Mutating a minibinder against a SnoaL-like protein

The target is a SnoaL-like domain-containing protein from Bernardetia.

Target sequence: MEESEKKSITDFSLLHKNKEQTIQKRIELLYNSMSFSEGVEPNWSSFYDCFTSSAQFINANLDAPMCLDVHTFAQVLQNQIKEHSIPQLFTQEVSHRTQIFGKIAQRFSVFANKIELDGEPTTQGINSIQLICAKGNWLIQSISWYNERTDDKIPTMFL

Starting binder sequence: MSQVERFMERQRRRSEKLKDIRELYDSLVKSGSVSESERKELRRIFQKVLVEVFVFGGYGDDDDVLELLERYKRKLLRIARR

Computed backbone of the complex, before any changes:
Amino acid sequence: MEESEKKSITDFSLLHKNKEQTIQKRIELLYNSMSFSEGVEPNWSSFYDCFTSSAQFINANLDAPMCLDVHTFAQVLQNQIKEHSIPQLFTQEVSHRTQIFGKIAQRFSVFANKIELDGEPTTQGINSIQLICAKGNWLIQSISWYNERTDDKIPTMFL
Amino acid sequence: MSQVERFMERQRRRSEKLKDIRELYDSLVKSGSVSESERKELRRIFQKVLVEVFVFGGYGDDDDVLELLERYKRKLLRIARR
Repeated sequence: MEESEKKSITDFSLLHKNKEQTIQKRIELLYNSMSFSEGVEPNWSSFYDCFTSSAQFINANLDAPMCLDVHTFAQVLQNQIKEHSIPQLFTQEVSHRTQIFGKIAQRFSVFANKIELDGEPTTQGINSIQLICAKGNWLIQSISWYNERTDDKIPTMFL
Repeated sequence: MSQVERFMERQRRRSEKLKDIRELYDSLVKSGSVSESERKELRRIFQKVLVEVFVFGGYGDDDDVLELLERYKRKLLRIARR
């Protein structure tokens, strides 16, 4: 194998691994920024940084799916936290499948929301996340979410 | 009506349906006949209701939310009757 070919193969593998790691950190930031402990608000500044300026949240549990821009989603959630005095919430990724091609990626991200960090999930579901790479930054363009239902269980192999 | 206004109206209607559960919860906590462990359990159930209904959109359509709220209401009542 020629030295230039060996280097090209190594560079491709490293680039893909770097993309995977960068996307992983983006999703960790997303979920951590939404999580909060008593007396501490969600880190909305970090939350907004995860998204493109045109990003949307899509509630897929509704028969007519509803799209919200990121700021509207965050404002409604913050208002609910305050209105109902929710003391804490922890969002964690349970598992994922991520596919990357060039400057686009999709992540099928199984999440759990917990009232207590070491407790059972209060809700679980899947975020279907679309990401794009813009100027070296992997940013979220959309999240379509679906909460688990009695007739739509998350497959056991993902849990 | 804009998409945002429709979303806010949906959340308002869900908050109204939650009101009966909140009133029941408050009544049970204040009753004086409920033990400290029962108060803790009631609090955890109520917090779960709040998270499931309002964080990430819960069960979707209003009929599904109503069914969920009725199940939580029955859980609160069973604890109060123990």

All structures and outcomes here were computed, and none has been tested by experiment.

1. G57W made no appreciable difference to the prediction, so the starting design remained the baseline. G57, in the binder's loop, only grazed target N59 and W145, and the tryptophan found no lasting contact. A large side chain presumably adds little without a surface to rest against.

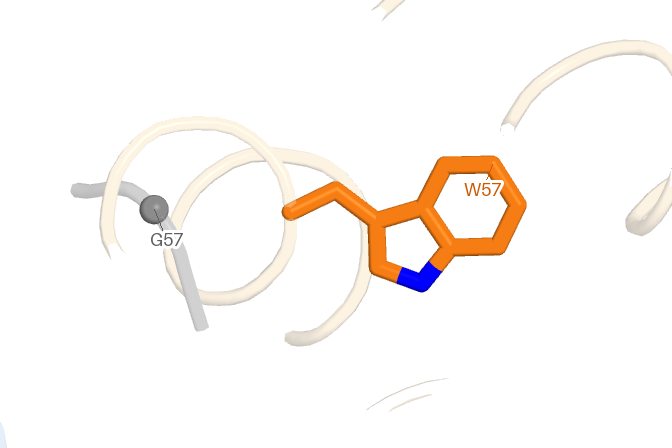
G57W, with the old binder laid onto the new pose and no target residue close enough to draw; close-ups show old side chains in gray, new ones in orange and target residues in blue. The close-ups each come from a single predicted structure, whose polar contacts are dashed; the description keeps to bonds found in a majority of the models.

2. K48L came out behind in the prediction and was dropped. The lysine, in the binder's second helix, had lain against target I115 and T122, whereas the leucine variant could not be placed reliably. Leucine might seem a natural partner for isoleucine, but this site may prefer an unbranched chain with a polar tip.

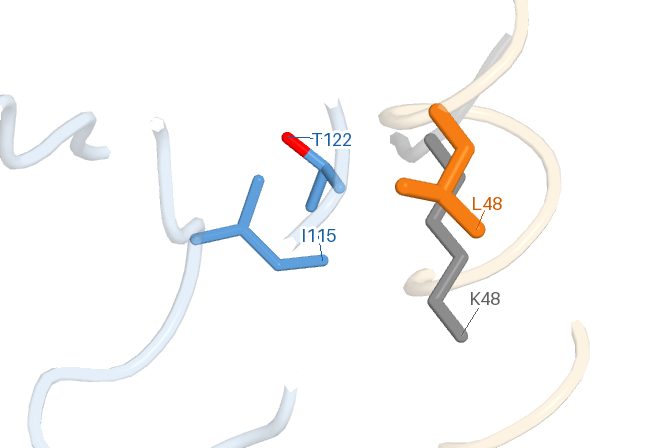
K48L with target I115 and T122.

3. E52R left the prediction about level, and the baseline stood. The glutamate, also in the second helix, had rested on target T123. Arginine kept that contact, reached target T122 and hydrogen-bonded to its backbone. The added bond brought no clear benefit, and the site appeared to tolerate either charge on a long, flexible side chain.

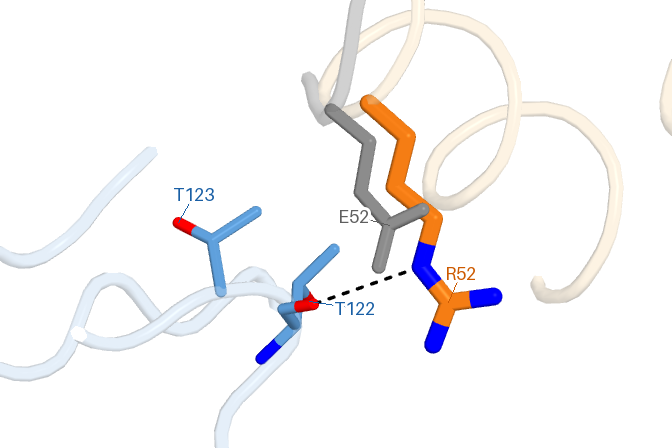
E52R with target T122 and T123.

4. F7E was predicted to bind far more tightly and became the baseline. In the binder's first helix, glutamate touched the same target residues as phenylalanine had: M66, L68 and V76. Elsewhere, binder Q11 gained a hydrogen bond to target Q80, and binder D61 met target L62. These hydrophobic neighbours do not explain a preference for an acid, but the slimmer side chain may have let the helix settle better.

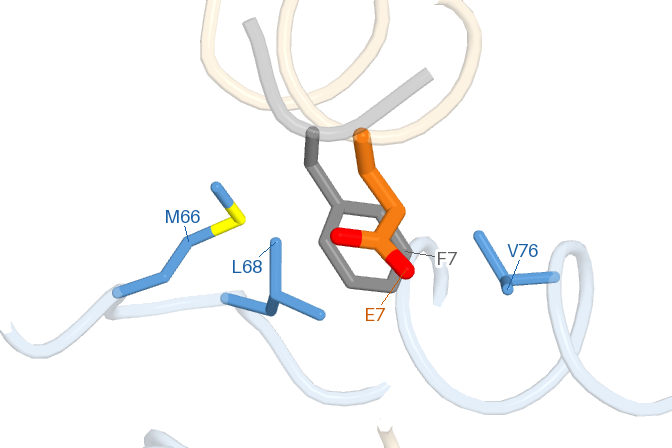
F7E with target M66, L68 and V76.

5. For D64Y, the predicted effect was strongly negative, and the baseline was retained. D64, in the binder's third helix, had formed a salt bridge with target R149. Tyrosine cannot supply that negative charge, and the variant had no dependable binding arrangement.

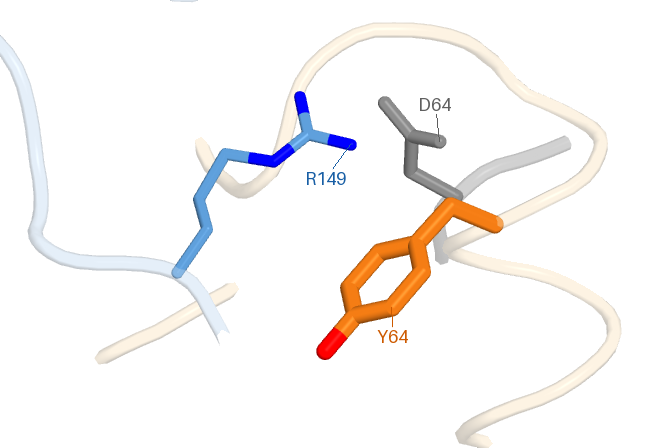
D64Y with target R149.

6. D64W also fell far behind in the prediction and was discarded. Its position on the target was again uncertain. Aromatic rings can stack against arginine, but neither ring appeared to replace the aspartate's pairing with target R149.

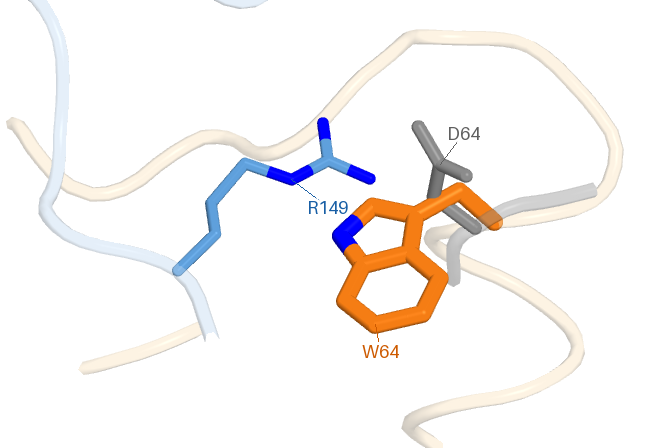
D64W with target R149.

7. Q11L was expected to help and was carried forward. The glutamine, in the first helix, had touched target V76 and Q80 and hydrogen-bonded to the latter. Leucine kept only the contact with Q80, and binder F54 lost a backbone hydrogen bond to that residue. However, binder M8 now met target V76 and N79, and binder Q3 met target T72. Better packing along the helix probably outweighed the lost bonds.

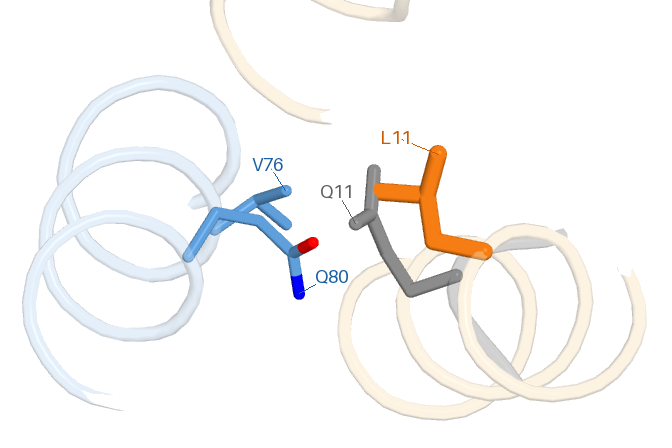
Q11L with target V76 and Q80.

8. D64R was predicted to bind much more weakly and was not kept. The mutation replaced the acidic partner of target R149 with another positive charge, and no reliable complex emerged. Repulsion may have contributed, but the simplest reading of all three substitutions was that the salt bridge mattered, perhaps along with aspartate's small size.

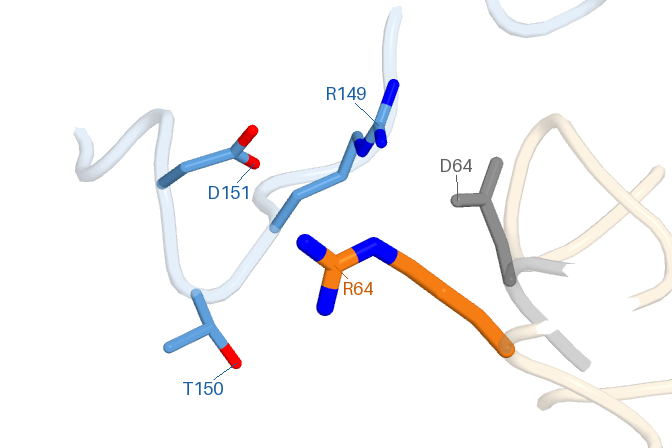
D64R with target R149, T150 and D151.

9. Y59F was expected to hurt badly, leaving the baseline unchanged. This tyrosine in the binder's loop had lain against target R149, and with phenylalanine the binding arrangement became uncertain. Only a hydroxyl was removed, which suggests that it mattered in these polar surroundings, although no hydrogen bond to the target was seen that would explain so large an effect.

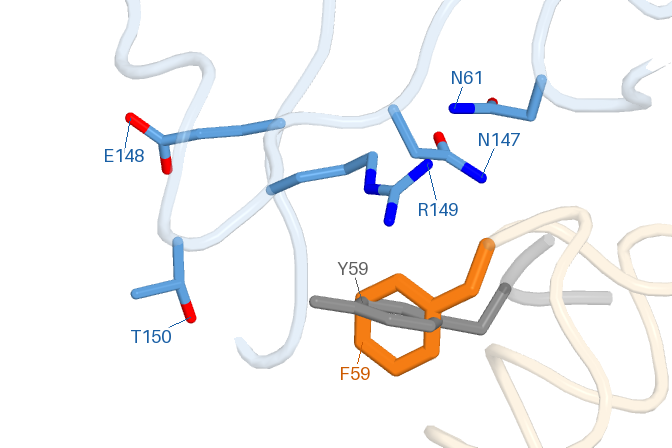
Y59F with target N61, N147, E148, R149 and T150.

10. E52A and E70K together came out behind in the prediction, and neither was retained. Alanine only brushed target T122 and T123, giving up the glutamate's firmer contact with T123. Position 70, in the binder's third helix, had no lasting target contact before or after. Binder D61 gained a salt bridge to target R149 and binder D64 a hydrogen bond to target T150, but binder Q3 lost its hold on target L68 and T72. The decline could not be assigned to either mutation alone.

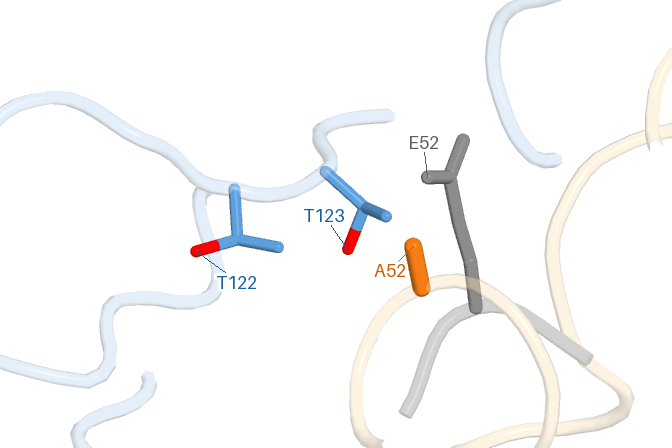
E52A with target T122 and T123.

11. E52H had a large negative predicted effect and was set aside. The glutamate had rested on target T123, but the histidine variant could not be positioned with confidence. Since arginine had been tolerated, losing the negative charge was an unlikely explanation. A shorter, rigid ring may fit this spot less well than a flexible chain.

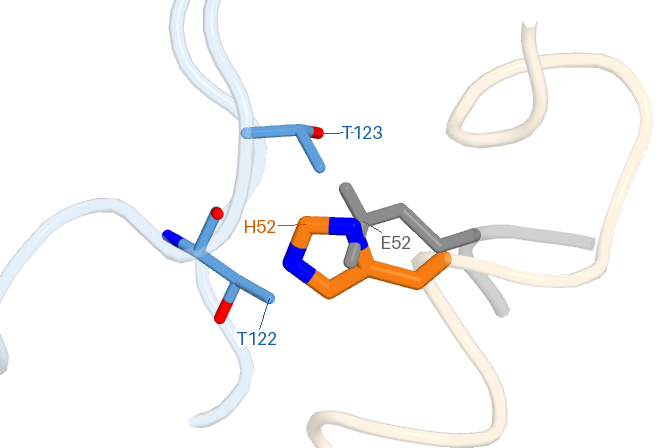
E52H with target T122 and T123.

12. The pair E7V and F56T was predicted to weaken binding, so the baseline stayed. Valine preserved position 7's contacts with target M66 and V76. In the binder's loop, F56 had nestled among target M34, F73, L77, L89 and N113, with a backbone hydrogen bond to target W145. Threonine gave these up and touched only target T123. Binder V55 gained contact with target L77, while binder Y59 lost target R149. Vacating the largely hydrophobic pocket was the likelier cause, though neither mutation was tested alone.

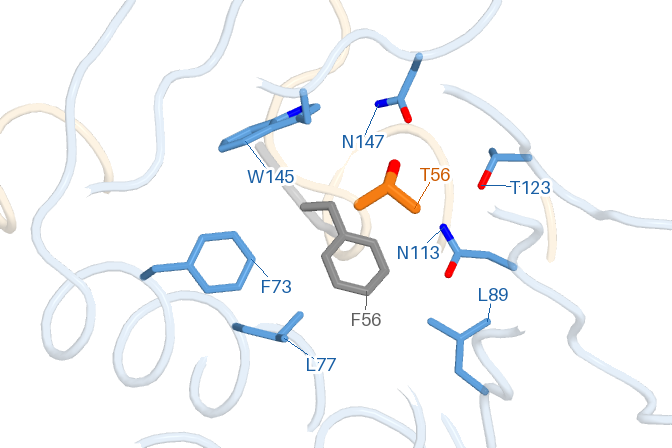
F56T with target F73, L77, L89, N113, T123, W145 and N147.

13. R22A with D61V finished far behind in the prediction, and both were dropped. R22, in the first helix, had only skimmed target H84. D61, in the loop, had touched target L62 and hydrogen-bonded to the backbone of target D63, despite the nearby like charge. Valine would remove that repulsion, but its side chain cannot make the bond. With two mutations and no trustworthy placement, the cause remained open.

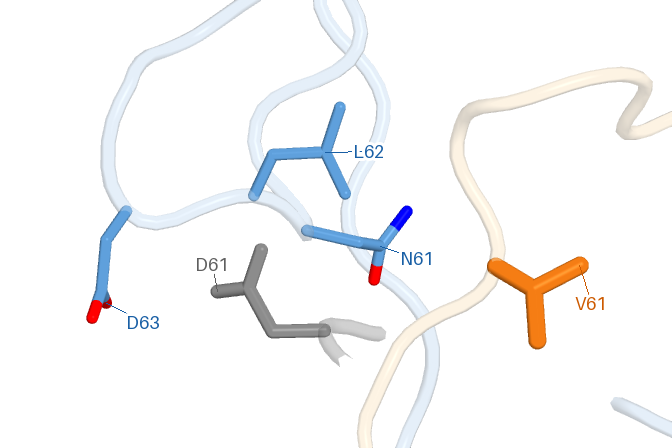
D61V, with the variant laid onto the earlier design's pose, alongside target N61, L62 and D63.

14. K48Q with V55I came out ahead in the prediction and became the baseline. Glutamine touched both target I115 and T122, where the baseline's lysine had reached only T122. In the loop, V55 had sat loosely near target L77, I86 and L89, whereas isoleucine fitted against target L77, Q80, I81 and I86. Its extra carbon plausibly filled spare room, and glutamine kept position 48 unbranched near the backbone and polar at the tip. Either or both could have produced the gain.

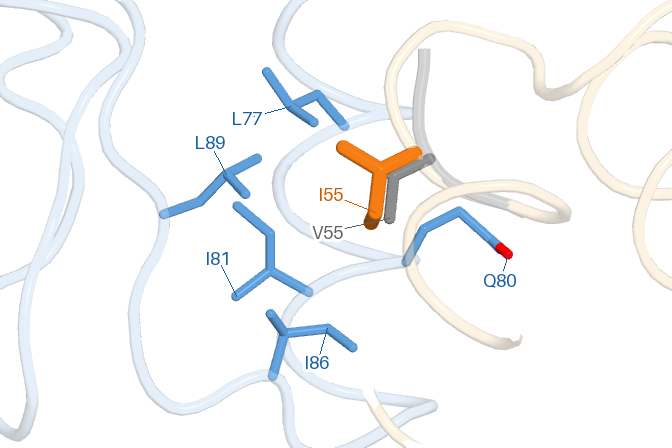
V55I with target L77, Q80, I81, I86 and L89.

15. R44N was essentially neutral in the prediction and was not adopted. This second-helix arginine had formed a salt bridge with target E116 in the starting design, but by now only grazed it. Asparagine was similarly marginal beside target I115 and E116, so there was probably little to lose.

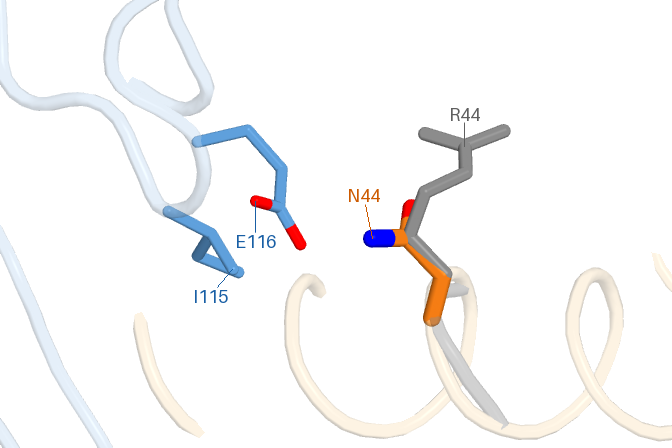
R44N with target I115 and E116.

The best design carried F7E, Q11L, K48Q and V55I. It was predicted to bind far more tightly than the starting design, with a confidently modelled interface.

Final binder sequence: MSQVEREMERLRRRSEKLKDIRELYDSLVKSGSVSESERKELRRIFQQVLVEVFIFGGYGDDDDVLELLERYKRKLLRIARR

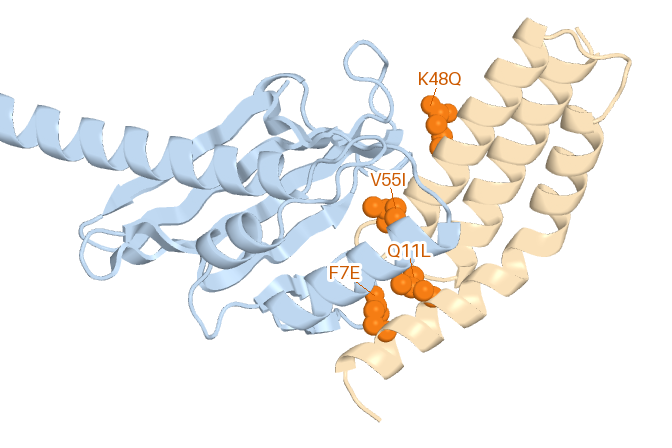
The whole final complex, with the target in pale blue, the binder in pale orange and side chains that differ from the start as orange spheres.

For this target, the predictions favor a hydrophobic centre with particular polar partners around it. Binder L50, V51, F54 and I55 covered the target surface around L77, I81, H84, I86 and L89, while binder F56 occupied the pocket by target M34 and F73. Sizeable hydrophobic side chains appear to suit positions 55 and 56, although both were changed only in pairs. Along the first helix, glutamate was favored over phenylalanine at position 7, beside target M66 and V76, and leucine over glutamine at position 11, beside target Q80.

Near target R149, the predictions favor keeping binder D64 and Y59, hydroxyl included. Retaining binder D61 for its bond to the target backbone also looks prudent, on less direct evidence. Beside target I115, T122 and T123, binder positions 48 and 52 seem to want flexible side chains with polar ends. The substitutions expected to hurt on their own were leucine at 48, histidine at 52, phenylalanine at 59, and tyrosine, tryptophan or arginine at 64.